Client: The target is an SH3 domain-containing protein from a candidate division Zixibacteria bacterium.

Target sequence: MKKAKVAKSYKSAYPDPLILRSGQKLRTEEKESEWPGWTWCVDDDGRAGWVPSSYLQITENTARAITDYNANELTVDIGDELQLLEEESGWYWCENSNGERGWVPAECISDID

Starting minibinder sequence: SEEARRQREIERLEERIDRLLEALSILRRFHREVMHAAYQAAEKLRGFMSEEEYEAFLDNIARVMGGPFDEMEEAIDERIERVRARLAAVQ

Predicted structure:
Amino acid sequence: MKKAKVAKSYKSAYPDPLILRSGQKLRTEEKESEWPGWTWCVDDDGRAGWVPSSYLQITENTARAITDYNANELTVDIGDELQLLEEESGWYWCENSNGERGWVPAECISDID
Amino acid sequence: SEEARRQREIERLEERIDRLLEALSILRRFHREVMHAAYQAAEKLRGFMSEEEYEAFLDNIARVMGGPFDEMEEAIDERIERVRARLAAVQ
């Protein structure tokens, strides 16, 4: 498993993250971002977040989550150690030393094993 | 010494967590690949059924094909939590 250290701080932008169940239907919306490969999604309760397009079956302005998904982002400080679990379009799905999981921008991470 | 034995146990538990996380990562990637292929294949059948029938079919795919992956992933996570609890107790 790849391990890394945080080289640049990041503060989570979404304290109430979108959480999806496999098969869940969503609306999609066009929203400008720096990160191609992510789709802006809104659930029936109005909760919204970025989802990797590879996690979605998209039809026009709707989508279905193909697996469970958590949009949580980790707040990280320089020197923190992370386990890199998955990578999607410039972000890593990570686990910190406390067992907490979330997305962290790849630009914040260095010393990848 | 007692400190040396404790450190070796810590390392063993950390290695176990690393292997479980690796297994989970592999499983989740496989899970996504399987479901993506299943939904792509299902799309080819859309023209042969009503919209209501198609949506029910997709719901079945999610439950029948995705559910076992969800269960396996949860079991691995529960194991990770148990090993982390043992690691905390040793430290």

Consultant: Every structure and binding effect discussed here is computed rather than measured.

Client: What would you expect from the binder swaps L24D and R84F together?

Consultant: Expect weaker binding, likely. Asp24 forms a salt bridge with target Arg101, which leucine only grazed. Phe84 gives up arginine's salt bridge to target Glu95 and rests against the target's Glu95, Ser97 and Gly99. That polar patch may suit a greasy ring poorly, but this step cannot separate the two swaps.

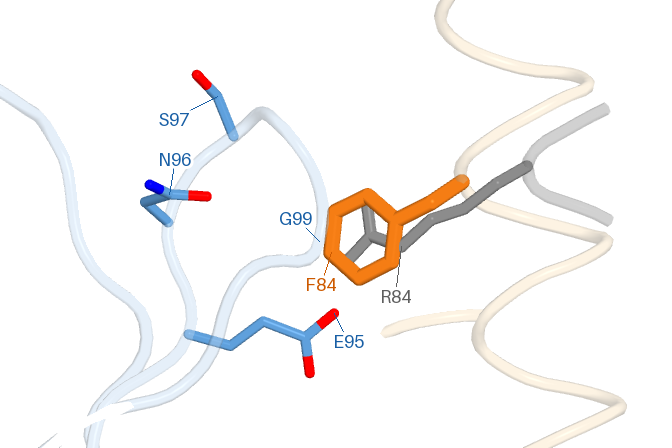
R84F, with the old side chain gray, the new one orange, and target Glu95, Asn96, Ser97 and Gly99 blue. Each close-up shows one of several predicted models, with close polar atoms joined by dashes; a bond that most other predictions lack is treated as absent in the text.

Client: Does Y39T make the binder less effective?

Consultant: Yes, it is predicted to be less effective. Tyr39, on the binder's first helix, lies across target Gln57, Arg64 and Ile66. Threonine keeps only Gln57 and is probably too short to cover that surface.

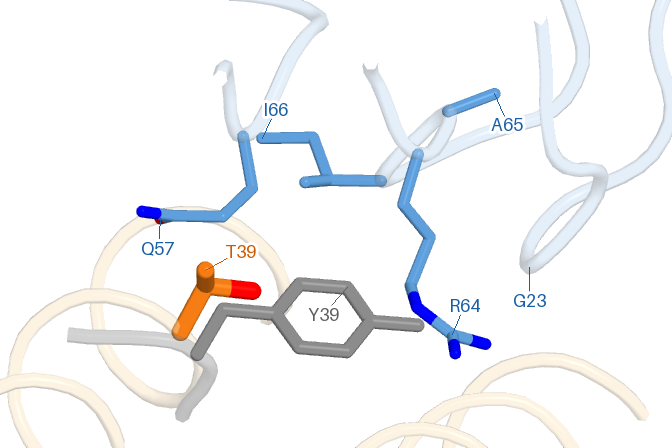
Y39T beside target Gln57, Arg64 and Ile66.

Client: Claim: E43Q with R46N beats the reference, our best design so far. Agree or disagree?

Consultant: Disagree; predicted binding is about equal. Gln43 turns a faint contact with target Gln57 into a hydrogen bond, while Asn46 loses arginine's marginal touch on target Thr59. The effects may be small or may cancel. The starting design remains the reference.

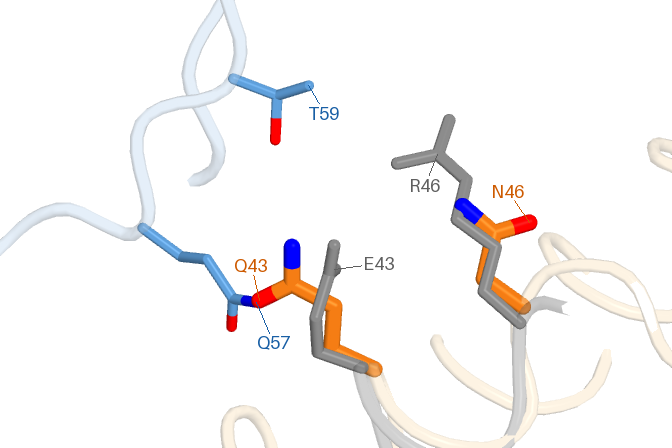
E43Q and R46N with target Gln57 and Thr59.

Client: Characterise the outcome of E22K with Y39W.

Consultant: Impaired binding is predicted. In the reference, Glu22 touches target Met1, and Tyr39 covers the target patch around Ile66. The variant has no reliable modelled placement, so contacts cannot tell us whether the reversed charge or the larger ring is responsible.

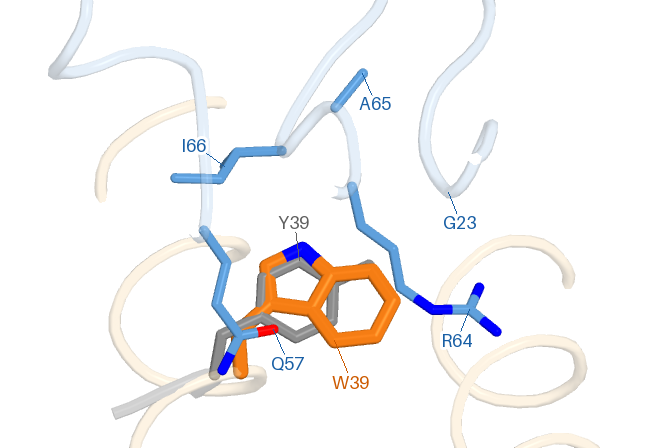
Y39W with target Gln57, Arg64 and Ile66.

Client: What's the verdict on R32A?

Consultant: Very unfavorable: much weaker predicted binding. Binder Arg32 hydrogen-bonds to target Tyr55, lies against it and Thr67, and forms salt bridges with target Glu86 and Glu88. Alanine offers neither the reach nor the charge. The variant's placement is uncertain, but it plausibly loses an anchor.

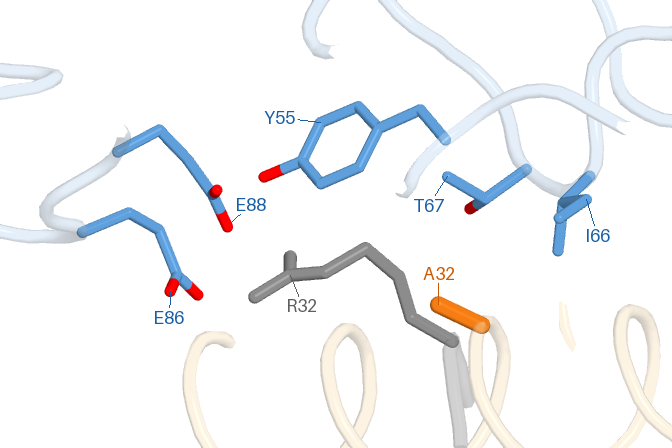
R32A with target Tyr55, Thr67, Glu86 and Glu88.

Client: L24M plus D59E: good idea or bad idea?

Consultant: Bad idea; predicted binding drops. Leu24 only brushes target Arg101, while Asp59 forms a salt bridge with target Arg64. Glutamate keeps that charge on a longer arm, but with no dependable structure for the variant, the loss stays unexplained.

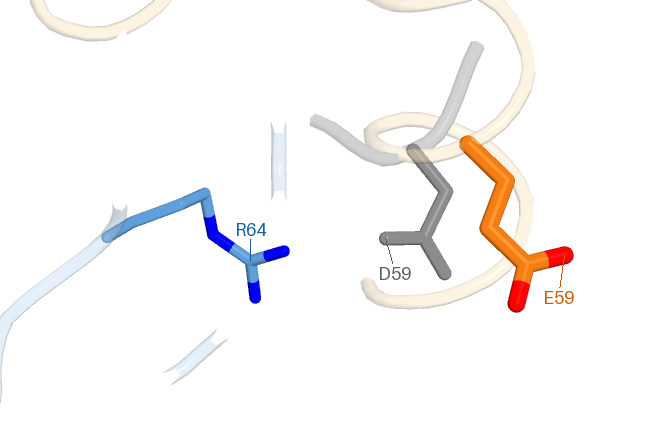
D59E with target Arg64.

Client: What would you expect from Y39E?

Consultant: Expect much weaker binding. A flexible acid replaces the ring lying on target Gln57, Arg64 and Ile66. One might imagine it pairing with Arg64, but no trustworthy arrangement emerges. I infer that a complementary charge cannot replace the ring's broad surface.

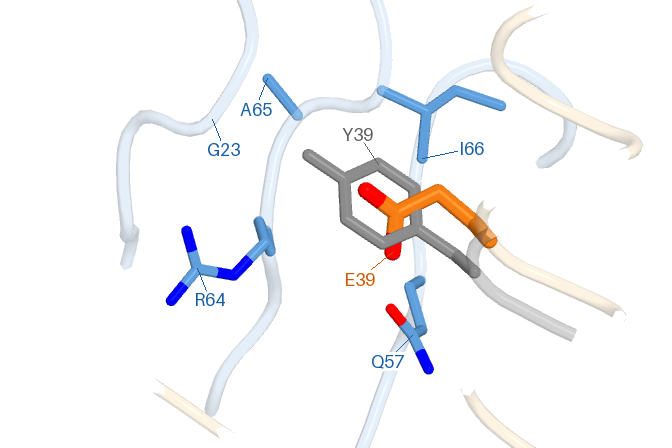
Y39E with target Gln57, Arg64 and Ile66.

Client: Does R84H make the binder less effective?

Consultant: No, more effective in the prediction. On the second helix, His84 trades the salt bridge to target Glu95 for a hydrogen bond and also nestles against target Gly99. A compact polar ring may fit here while still satisfying the acid. Meanwhile, binder Asp18 leaves target Lys3 and bonds to the backbone of target Met1. R84H joins the reference.

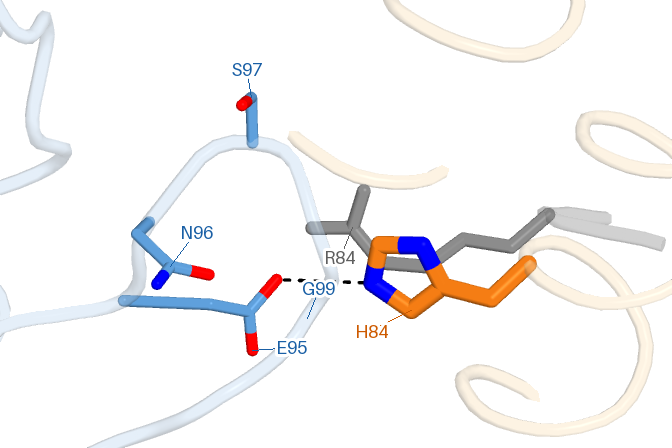
R84H beside target Glu95 and Gly99.

Client: Claim: adding A62Y gives a better binder. Agree or disagree?

Consultant: Disagree; it is predicted to bind worse. Ala62 scarcely reaches target Gly23. Tyrosine does press against it, but binder Arg32 loses contact with target Ile66, suggesting that the added bulk disturbs the fit nearby.

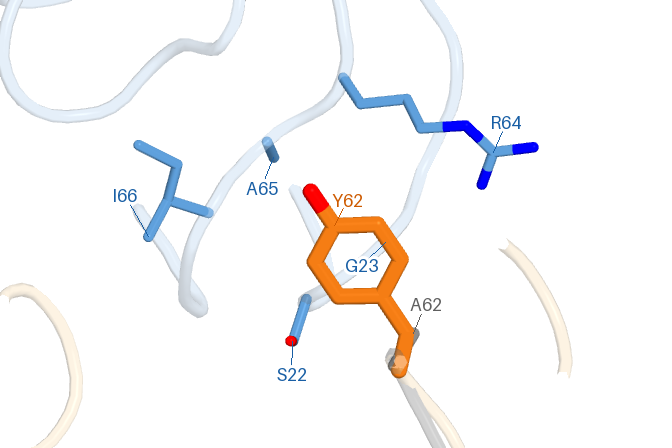
A62Y with target Ser22, Gly23 and Ile66.

Client: Characterise the outcome of Y39I.

Consultant: Impaired binding, as modelled. Isoleucine retains target Gln57 and Ile66 but misses Arg64, and binder Arg32 again loses target Ile66. Hydrophobicity alone seems insufficient; a flat ring probably spans this patch better than a branched chain.

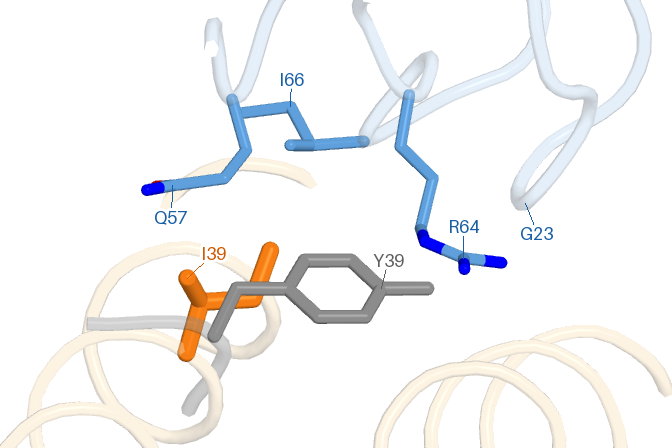
Y39I beside target Gln57, Arg64 and Ile66.

Client: What's the verdict on D70Y?

Consultant: Unfavorable: weaker predicted binding. Binder Asp70 hydrogen-bonds to target Ser22 but sits near another negative charge, target Asp68. Tyrosine removes that repulsion and leans on Asp68, yet forfeits the hydrogen bond. Binder Asp18 also shifts from target Met1 back to Lys3, and binder Arg32 loses target Ile66. The ring's bulk may cost more than the charge relief gains.

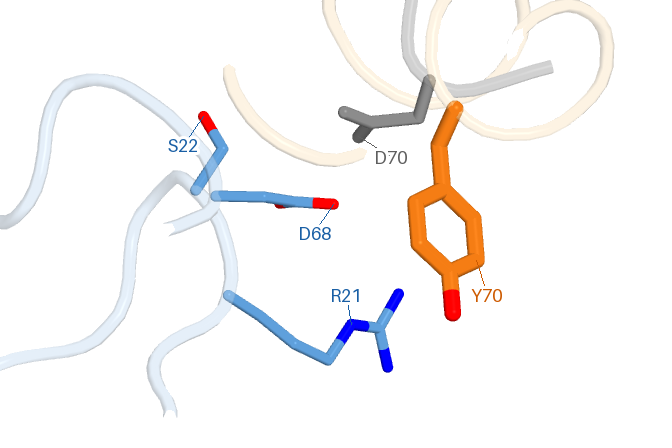
D70Y with target Arg21, Ser22 and Asp68.

Client: And D70S: good idea or bad idea?

Consultant: Good idea; predicted affinity rises sharply. Serine replaces the repulsion with a hydrogen bond to target Asp68, and binder His31 takes over bonding to target Ser22. A small, neutral donor appears to suit this spot, even though binder Glu73 now lies near that same acid. The reference now carries R84H and D70S.

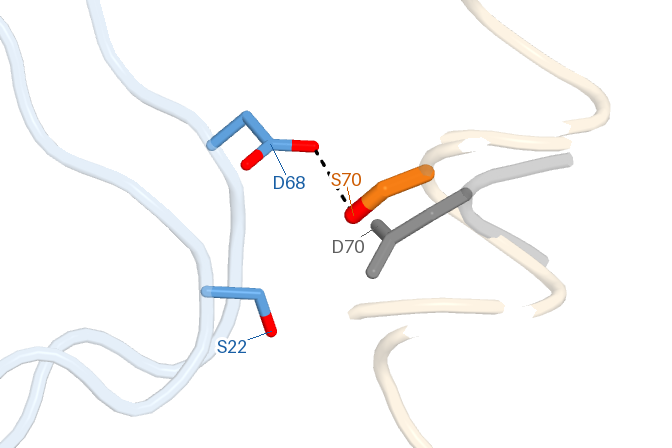
D70S with target Ser22 and Asp68.

Client: What would you expect from D18N with L21V?

Consultant: Expect weaker binding, likely. Asn18 still touches target Met1 but loses aspartate's hydrogen bonds to that residue's backbone and to target Gln83. Leu21 reaches target Met1, Gln83, Leu85 and Glu95, whereas valine keeps only Leu85. Binder Glu22 and Ser25 lose contacts too, so this stretch seems to loosen, though neither swap can be singled out.

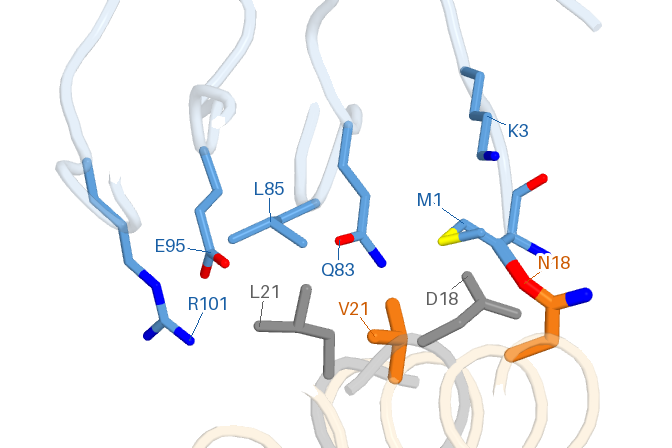
D18N and L21V with target Met1, Gln83, Leu85 and Glu95.

Client: Does R46Y make the binder less effective?

Consultant: No; it is predicted to be about equally effective. Arg46 only skims target Thr59, and tyrosine finds no lasting partner, so the position looks peripheral. The reference stays as it is.

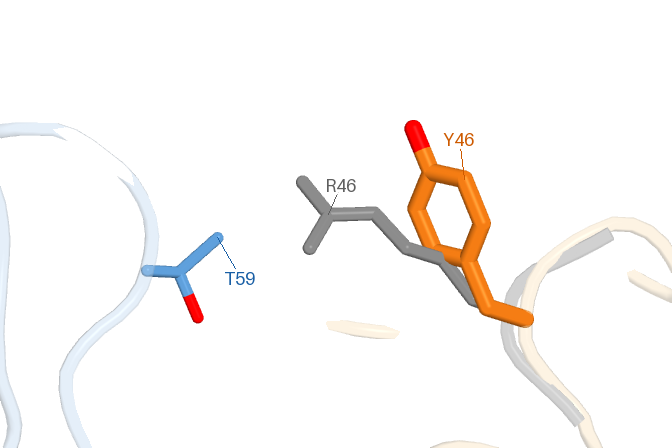
R46Y with target Thr59.

Client: Claim: E78R improves on the reference. Agree or disagree?

Consultant: Disagree; computed binding is about equal. Neither side chain makes a stable contact with the target, which probably explains why even a charge reversal matters little. The swap is not kept.

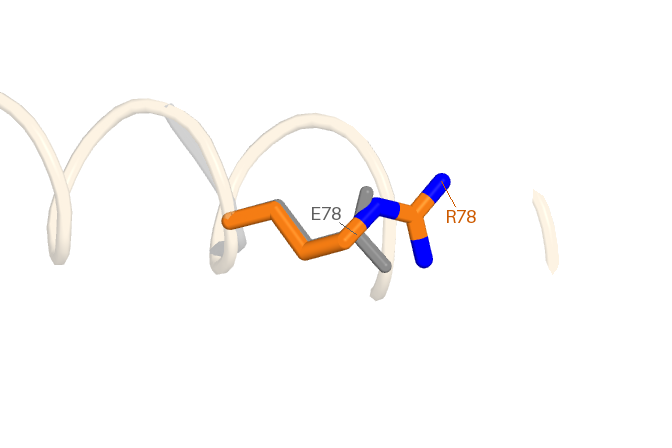
E78R, with no target residue close enough to draw.

Client: Characterise the outcome of S25V with Y39F.

Consultant: Improved binding is predicted. Val25 gives up serine's hydrogen bond to the backbone of target Leu85 and sits against that residue instead, still touching target Met1. Both are natural partners for a nonpolar side chain. Phe39 keeps the ring's contacts with target Gln57, Arg64 and Ile66 and adds Gly23, so the hydroxyl seems dispensable. This step cannot apportion the credit, and both swaps enter the reference.

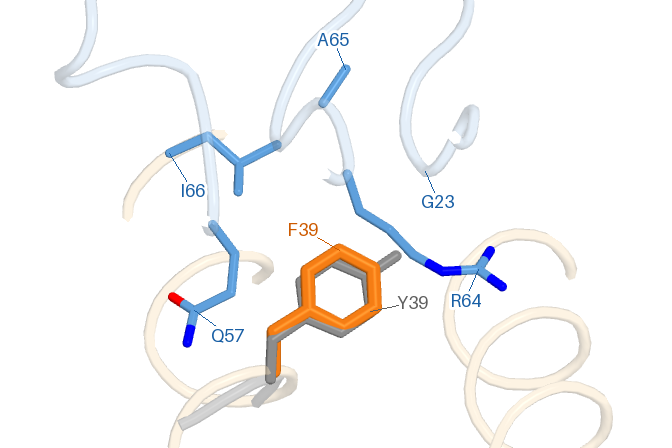
Y39F with target Gly23, Gln57, Arg64 and Ile66.

Client: What's the verdict on A62R?

Consultant: Strongly unfavorable: far weaker predicted binding. Ala62 now rests on target Gly23. Arginine extends that contact to target Ser22, but binder Gln40 loses its hydrogen bond to target Gln57. As with tyrosine, a large residue here may crowd the interface, although the contacts alone hardly explain so large a drop.

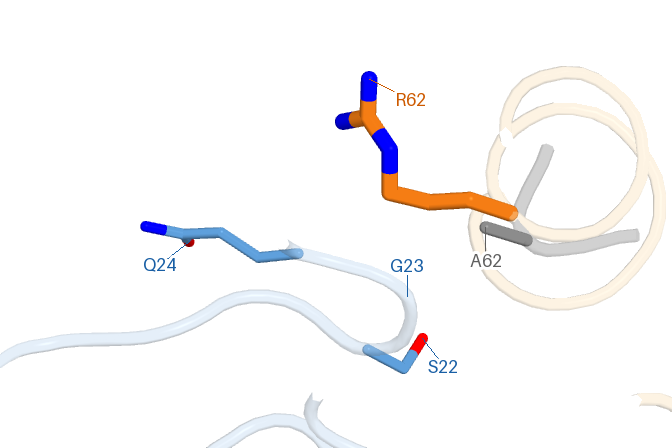
A62R with target Ser22, Gly23 and Gln24.

Client: Which design comes out best overall?

Consultant: The one carrying S25V, Y39F, D70S and R84H. It is predicted to bind far better than the start, with a confidently modelled interface.

Final sequence: SEEARRQREIERLEERIDRLLEALVILRRFHREVMHAAFQAAEKLRGFMSEEEYEAFLDNIARVMGGPFSEMEEAIDERIERVHARLAAVQ

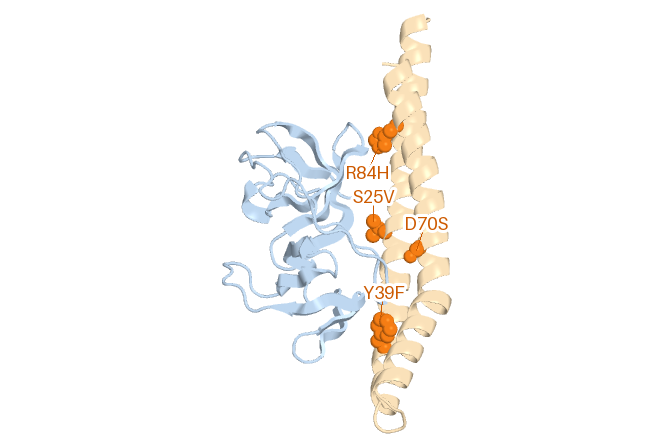
The final complex, with the target pale blue, the binder pale orange and the side chains changed from the start as orange spheres.

Client: So what does this target want from a binder?

Consultant: On the binder's first helix, the predictions favor the long, positive Arg32 against target Tyr55 and Glu86, and a phenylalanine or tyrosine ring at 39 across target Gln57, Arg64 and Ile66. Around target Met1, Gln83 and Leu85, they favor hydrogen-bonding Asp18 with nonpolar Leu21 and Val25, though that evidence comes from paired swaps.

On the second helix, they favor a small residue at 62 facing target Gly23, a small neutral donor at 70 for target Asp68, and histidine at 84 by target Glu95 and Gly99. The model also retains salt bridges from binder Glu55, Asp59 and Asp77 to the target's basic Lys25, Arg64 and Arg101, but no step isolates their value.

The predictions argue against trimming Arg32, replacing the ring at 39 with a branched or acidic side chain, adding bulk at 62 or 70, and leaving an acid at 70. The swaps at binder positions 43, 46 and 78 make little predicted difference.